User: The target is a pyridoxamine 5'-phosphate oxidase-like domain-containing protein from Leminorella. Its sequence: MSYLDDFHRLMDTQKEIALATCLNDEPNVRIVNFYYSQESPGVLWFATFSDNVKVAEFEKNDRVAFTTVPYGDTEHVRAARAKVKKSALPLSALQDAFIDKIPGYADIITMAGEALALYEIHFSQASVVLDAERMGNISL
The binder is a nanobody, numbered sequentially along its chain. Its starting sequence: QVQLQESGGGLVQPGGSLRLSCAASGSISSIDFMGWYRQPPGKQREWVATIGQSEEERYADSVKGRFAISRDNAKNTVYLQMNDLKPEDTAVYYCNALKGAPLSWGQGTQVTVSS

Predicted complex (target, then binder):
């Protein structure tokens, strides 16, 4: 059973992830907007402020996990063994993609200016959950 | 969502000063950026100023040198000091905050600069 099409649909339509970090055995979690492209399998982008607590956390421990926020029901994607790093791309390289996907994102870019930095979450496997009876793993 | 309440608007003569306050309904230490937008009569809302967690400040060109943004984390409040006010500064001023997404907005406070 292949869930790859469902994965791409959910990554295209869902706008947020809950991003989990851990430092010194203390977990933390927050919601961020994200972008995902089928042209870059297993790479999810988000932007955040370089002086933010989450950046300090994952610069010390790059092991992260995420779940997307469900769209109208139980559907979501999660990755439990992911790695985060600062992107070599500037946010300007992807800002139109974020603006097109996420209503109001242009105001975030205006407010933040150059303080937003682009990060990548790399994952090779994901769980796709449609409901209690339809779920599966995919490899990327 | 953080709740935001602006205060300090009013009527002022050209060349005068006003200080706007934006009180948040919780700790602002977890808020990525806070800022001010304004909506002049009959015009689209426009960005005015932003302040980050490390107190880095950014300003629209039209207000640089006249306006100053600041934050007081102990009071969970952001301020906009507006000096040398001009008639074109007349607008409803909105505070906003970015704590992840989406942006939280206040209800606005009217500033009128008129002789």
């Amino acid at each position: 059973m292949s869930y790859l099409d469902d994965f791409h649909r959910l990554m295209d339509t869902q706008k947020e992830i809950a991003l989990a970090t851990c430092l010194n055995d203390e977990p933390n979690v927050r919601i961020v907007n994200f972008y995902y492209s089928q042209e870059s399998p297993g790479v999810l982008w988000f932007a955040t402020f370089s002086d933010n607590v989450k950046v300090a956390e994952f610069e010390k421990n790059d092991r992260v996990a995420f779940t997307t926020v469900p769209y109208g029901d139980t559907e979501h994607v999660r990755a439990a063994r992911a790695k985060v790093k600062k992107s070599a791309l500037p946010l300007s390289a992807l800002q139109d993609a974020f603006i097109d996907k996420i209503p109001g994102y242009a105001d975030i870019i205006t407010m933040a200016g150059e303080a937003l930095a682009l990060y990548e979450i790399h994952f090779s496997q994901a769980s796709v959950v449609l409901d209690a009876e339809r779920m599966g793993n995919i490899s990327l | 969502q953080v709740q935001l309440q602006e205060s300090g608007g009013g009527l002022v003569q050209p060349g005068g000063s006003l200080r706007l306050s934006c009180a948040a309904s919780g700790s602002i230490s977890s808020i990525d950026f806070m800022g001010w937008y304004r909506q002049p009569p009959g015009k689209q809302r426009e960005w005015v100023a932003t302040i980050g967690q490390s107190e880095e400040e950014r300003y629209a060109d039209s207000v640089k040198g006249r306006f100053a943004i600041s934050r007081d984390n102990a009071k969970n409040t952001v301020y906009l000091q507006m000096n040398d006010l001009k008639p074109e500064d007349t607008a409803v001023y909105y505070c906003n905050a970015l704590k992840g997404a989406p942006l939280s907005w206040g209800q606005g406070t009217q500033v009128t600069v008129s002789s």
Where does it sit?

Expert: It covers a helix of the target, D107 to A112, and the neighbouring F49 and D51. From CDR1, F33 packs against the target's F49, A112 and A115, while D32 hydrogen-bonds to N52. From the framework, Y37 hydrogen-bonds to D107, R45 forms a salt bridge with it, and W47 rests on T110. CDR2 brings T50 and R58, which hydrogen-bond to the helix backbone. CDR3 lays N96, L98 and L103 along the same helix. Every structure and every effect discussed here is computed, the effects being read from a model's own rating of the interface; nothing is measured.

User: Take that design as the reference. The first candidate carries L98M. What does L98 do, and what follows?

Expert: L98, in CDR3, packs against the target's F49 and I108. The mutation is predicted to destabilize the complex strongly, so the reference stays. The model no longer settles on a trustworthy arrangement, which leaves no new contacts to compare. Methionine is also hydrophobic, so the old contacts alone don't explain so large a loss.

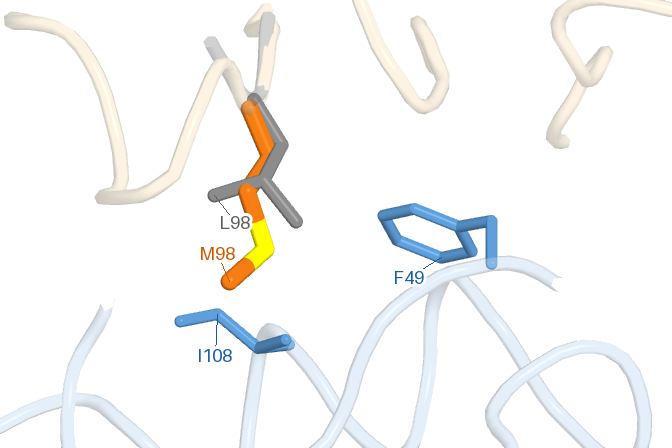
Close-up of L98M beside the target's F49 and I108, with the old side chain gray, the new one orange and the target blue. Only one of the repeated predictions is pictured each time, with dashes for its possible hydrogen bonds; only those that persist from model to model count as bonds in the text.

User: What about F33Y, in CDR1?

Expert: F33 sits against the target's F49, A112 and A115, a largely nonpolar patch. Tyrosine is expected to hurt badly, and the reference is unchanged. Again the predicted pose can't be trusted. Tyrosine keeps the aromatic ring but adds a hydroxyl, and the likely problem is that polar group in greasy surroundings.

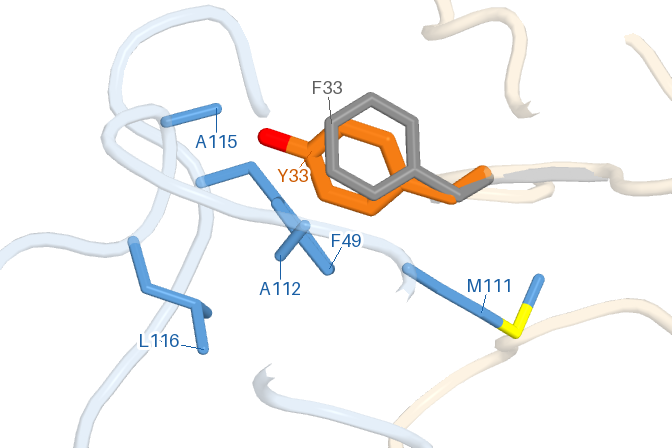
Close-up of F33Y near the target's F49, M111, A112 and A115.

User: The next candidate changes two places, F33V in CDR1 and A101F in CDR3. What do they start from?

Expert: F33 has the packing just described, while A101 only grazes the target's E16, I31 and N33. Together the mutations are predicted to leave the complex about as stable as before, so the reference is kept. V33 still packs on F49 and now reaches M111. F101 packs on E16, N33 and I102, and the binder's W47 also gains M111. Perhaps the added contacts offset the smaller side chain at 33, but the pair can't be separated.

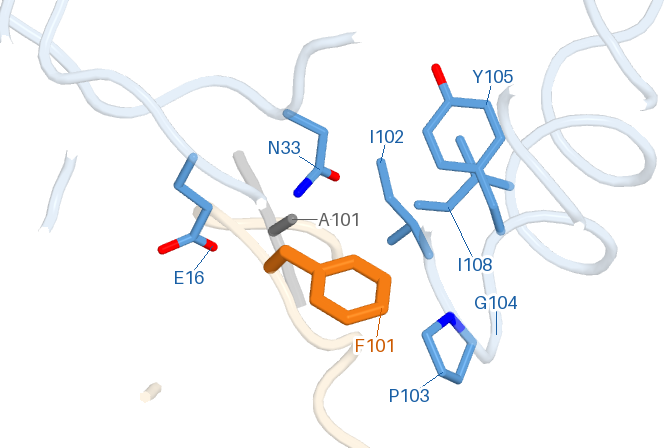
Close-up of A101F among target residues including E16, N33 and I102.

User: And N96D, also in CDR3?

Expert: N96 packs against the target's M111. Aspartate is similar in size but negatively charged. The swap is predicted to destabilize the complex by a wide margin, and the reference stands. No dependable interface comes out of the model. A likely reason is that a full charge is poorly suited to lying against a nonpolar methionine.

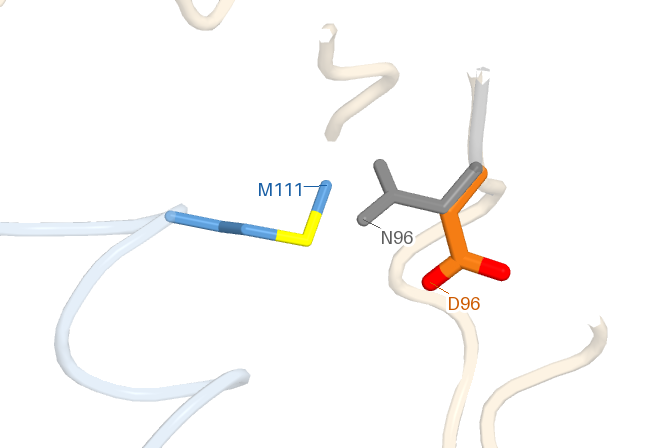
Close-up of N96D beside the target's M111.

User: Then L103Q, further along CDR3?

Expert: L103 packs on three helix residues of the target: D107, I108 and M111. Glutamine there is expected to hurt severely, so nothing is carried forward. The model gives no reliable placement for it. Glutamine is polar, and it probably can't replace leucine's hydrophobic packing against I108 and M111.

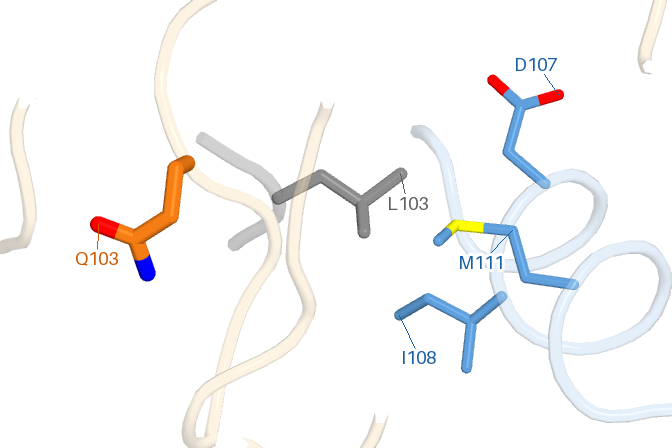
Close-up of L103Q near the target's D107, I108 and M111.

User: How about R58Q in CDR2?

Expert: R58 hydrogen-bonds to the backbone of the target's T110 and M111 and packs on A112. The complex is predicted to be much less stable with glutamine, and the reference remains. The modelled pose is too uncertain to read. Glutamine is shorter and uncharged, so it may fail to reach or hold the end of the helix as arginine does.

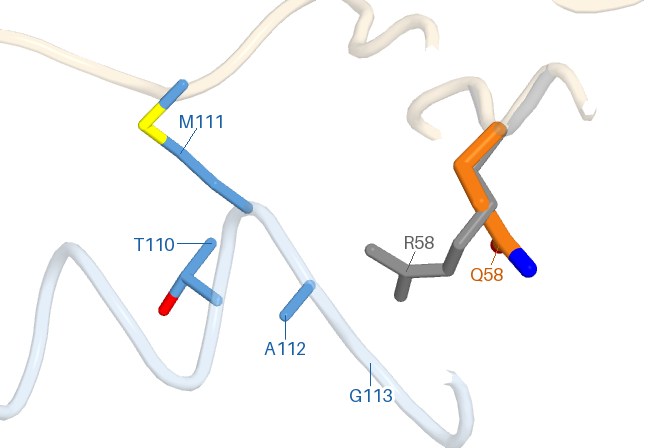
Close-up of R58Q near the target's T110, M111, A112 and G113.

User: The following candidate pairs E56K with R58F, both in CDR2. What is E56 doing?

Expert: E56 lies near the target's D51, negative facing negative, while R58 makes the backbone hydrogen bonds and A112 packing already described. The pair is expected to hurt greatly, and the reference holds. Here too the model commits to no clear interface. Phenylalanine can't make arginine's side-chain hydrogen bonds, which may matter, but what E56K contributes is unknown.

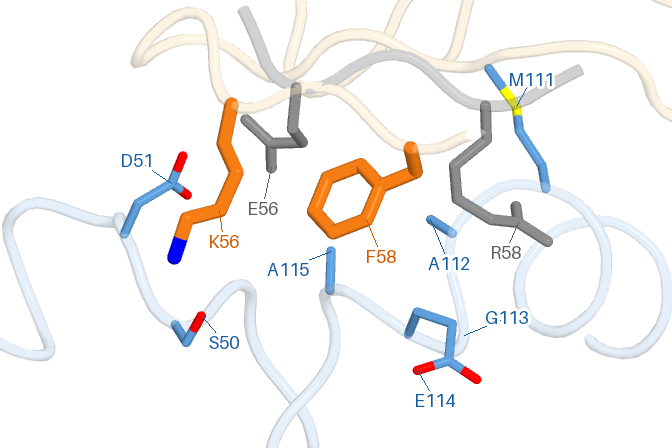
Close-up of E56K and R58F near target residues including D51, M111 and A112.

User: Next is G52A, again in CDR2. Does G52 touch anything?

Expert: It has no steady contact with the target. Even so, G52A is predicted to stabilize the complex, a clear gain, and it becomes the new reference. A52 makes no steady contact either. The one recorded change is that E56 no longer sits close to the target's D51, which would ease a repulsion. That may contribute, but the contacts don't really account for the gain.

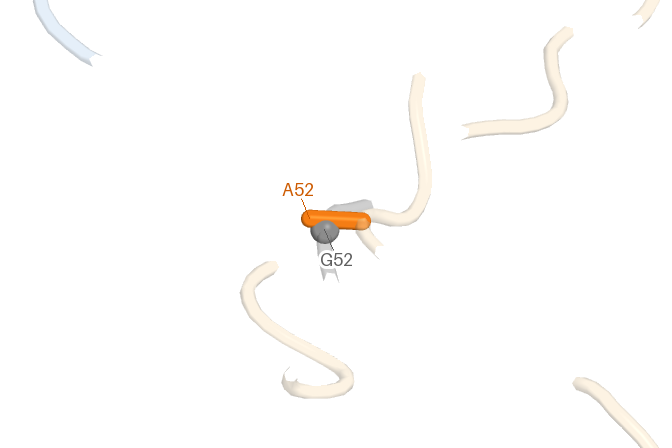
Close-up of G52A, with no target residue near enough to be drawn.

User: With A52 in place, what does M34F do in CDR1?

Expert: M34 makes only marginal contact with the target's M111. The mutation is expected neither to help nor to hurt noticeably, so the reference is kept. F34 touches M111 just as lightly. A side chain with so little contact before and after would plausibly matter little.

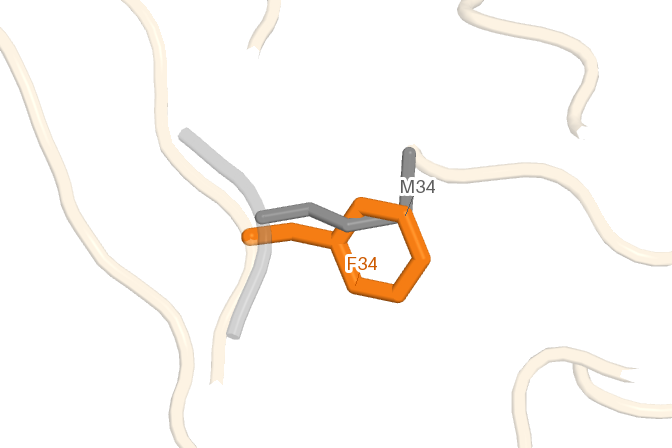
Close-up of M34F, with no target residue near enough to be drawn.

User: And its neighbour, G35I?

Expert: G35 also comes only just within reach of the target's M111. Isoleucine is predicted to destabilize the complex heavily, and the reference is unchanged. No pose emerges with any confidence. Glycine has no side chain, so a bulky, branched one may simply crowd this spot.

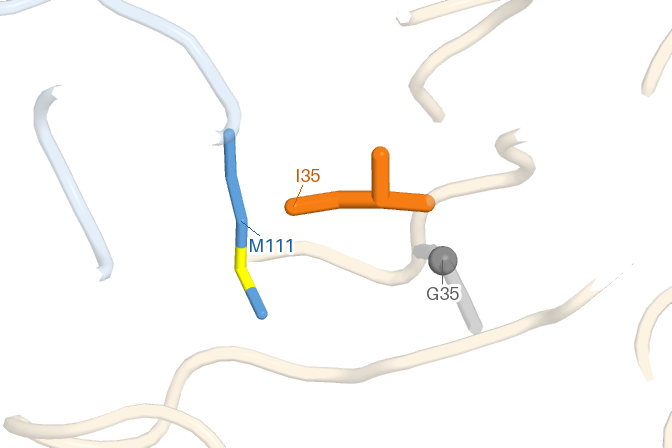
Close-up of G35I beside the target's M111.

User: Back to CDR3 with L98N. What does L98 hold now?

Expert: As before, the target's F49 and I108. This time the predicted stability is about the same, and the reference stays. N98 keeps I108 but loses F49. Elsewhere A52 picks up F49 and R58 packs on A112, while D32 lets go of F49 and E56 returns close to D51. The shifted contacts may balance out. It is puzzling that asparagine is tolerated here when methionine, tried in the earlier reference, was not.

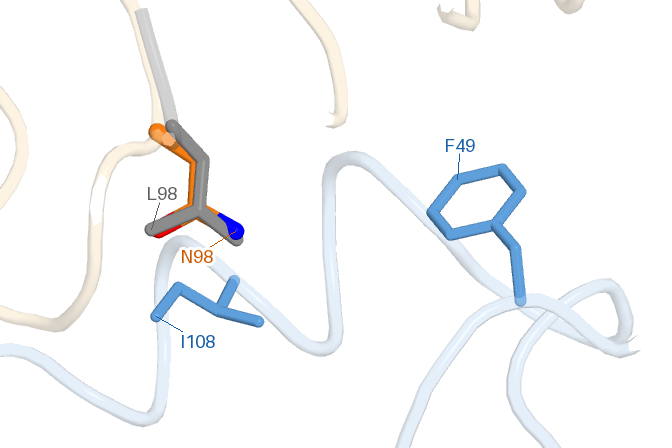
Close-up of L98N near the target's F49 and I108.

User: The next one is P102R, near the end of CDR3.

Expert: P102 barely meets the target's E16. Arginine is expected to help, clearly so, and P102R joins G52A in the new reference. R102 forms a salt bridge with E16 and a hydrogen bond with Y71. R58 also packs on A112, though L103 gives up M111. The probable reason is charge: a positive side chain now faces a negative one.

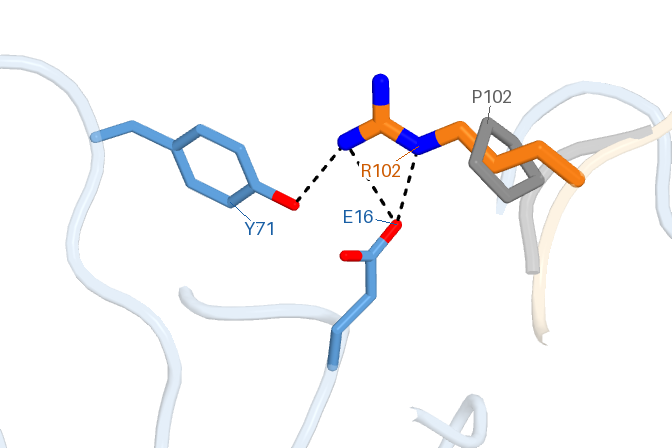
Close-up of P102R near the target's E16 and Y71.

User: On that reference, what about T50D in CDR2?

Expert: T50 hydrogen-bonds to the backbone of the target's M111 and packs on its side chain. Aspartate is predicted to destabilize the complex strongly, so the reference holds. D50 still packs on M111 but loses the hydrogen bond. Y37 loses its hydrogen bond to the D107 side chain and its packing on M111, and D32 loses N52. A negative charge probably sits badly against M111, in a site that already contains the acidic D107.

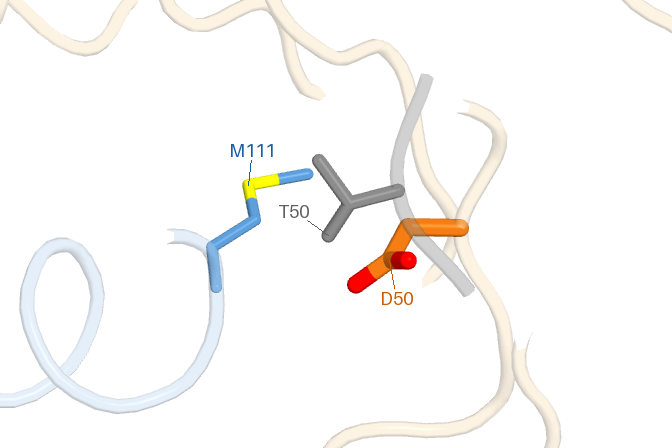
Close-up of T50D beside the target's M111.

User: Then two CDR3 mutations together, G100T and L103T?

Expert: G100 hardly touches the target's I31, and L103 packs on D107 and I108. The pair is expected to hurt, though less drastically than many earlier changes, and the reference remains. T100 gains a hydrogen bond to E16, packing on E16 and I31, and a backbone hydrogen bond to N33. T103 hydrogen-bonds to D107 but loses the packing, and Y37 loses both its hydrogen bonds to D107. The losses along the helix may outweigh the gains, but neither mutation can be blamed alone.

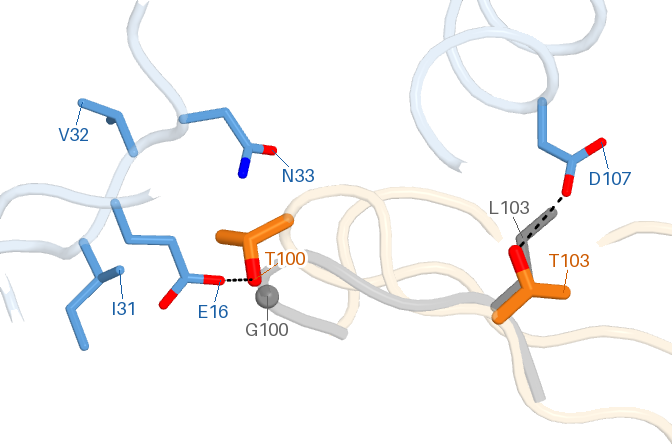
Close-up of G100T and L103T near the target's E16, I31, V32, N33 and D107.

User: How does F33D fare in CDR1?

Expert: In the reference, F33 packs on the target's F49 and M111. Aspartate is predicted to destabilize the complex severely, and the reference stays. D33 still touches F49 and hydrogen-bonds to N52, but it comes close to D51, and T50 loses its hydrogen bond to M111. The likely fault is a negative charge placed near another one, on a mostly nonpolar patch.

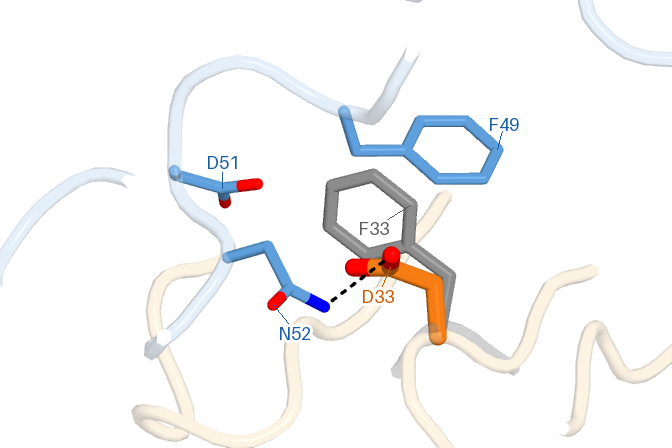
Close-up of F33D near the target's F49, D51 and N52.

User: And F33I combined with A52F?

Expert: F33 packs as just described, and A52 has no steady contact. Together they are predicted to stabilize the complex, a clear improvement, and both enter the reference. I33 keeps F49 and M111, while F52 now packs on F49, A112 and A115. S54 loses its hydrogen bond to D51. The new aromatic packing from F52 may be the main benefit, but neither mutation was tried alone.

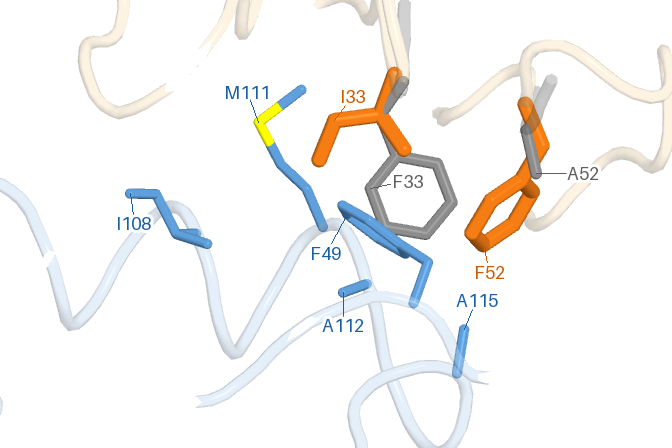
Close-up of F33I and A52F near the target's F49, I108, M111, A112 and A115.

User: What about R58K, in CDR2?

Expert: R58 hydrogen-bonds to the backbone of T110 and M111 and packs on A112. Lysine is expected to make little difference, so R58 stays. K58 only skims T110, M111, A112 and G113, so the contacts look weaker than the outcome suggests. Its retained length and positive charge may be enough.

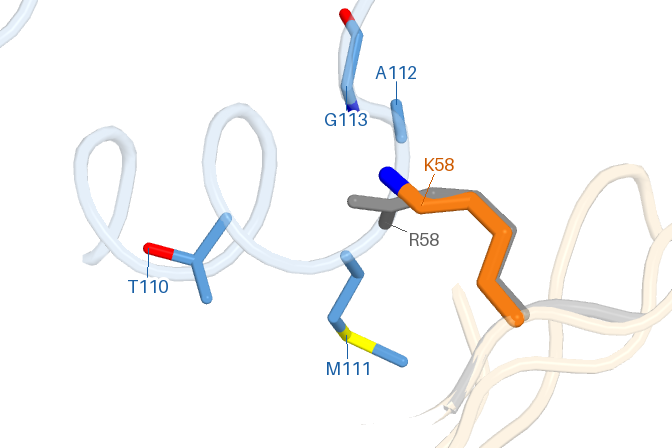
Close-up of R58K near the target's T110, M111, A112 and G113.

User: Which design is best overall?

Expert: The reference that R58K was tested against, carrying F33I, G52F (reached through alanine) and P102R. It is predicted to be far better than the start, with a confidently modelled interface. Its sequence: QVQLQESGGGLVQPGGSLRLSCAASGSISSIDIMGWYRQPPGKQREWVATIFQSEEERYADSVKGRFAISRDNAKNTVYLQMNDLKPEDTAVYYCNALKGARLSWGQGTQVTVSS

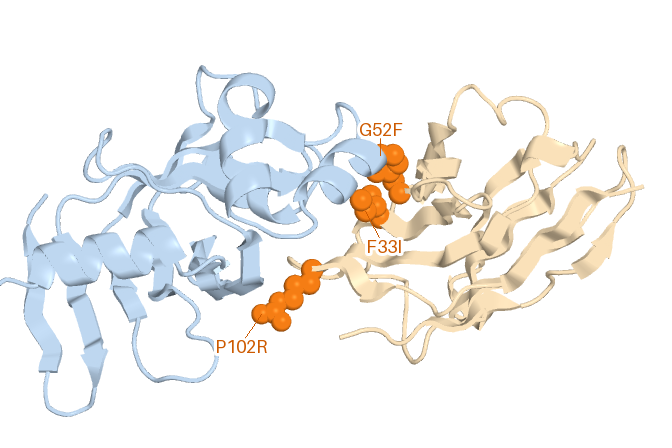
The whole final complex, target pale blue and binder pale orange, with the changed side chains as orange spheres.

User: So what does this target want from a binder?

Expert: The predictions favor a nonpolar surface against F49 and the helix, with a few well-placed polar contacts around it.

At 33, keep a purely hydrophobic side chain: phenylalanine, isoleucine and, alongside A101F, valine all hold up, while tyrosine and aspartate do not. At 52, phenylalanine looks favorable for reaching F49, A112 and A115, though it was tested only with F33I. At 103, leucine is the safe choice; glutamine fails, and threonine appears only in a losing pair.

At 58, a long, positively charged side chain is favored: lysine matches arginine, and glutamine does not. At 102, arginine suits the acidic E16. At 50, threonine supplies a hydrogen bond to the helix backbone that aspartate loses. Y37 also hydrogen-bonds to D107 in the final model, but no mutation tests it.

Avoid negative charge at 33, 50 and 96, and avoid bulk at G35. Position 98 remains unclear, since asparagine is tolerated and methionine is not, in different references. All of this is prediction, and whether any of these designs binds is still unknown.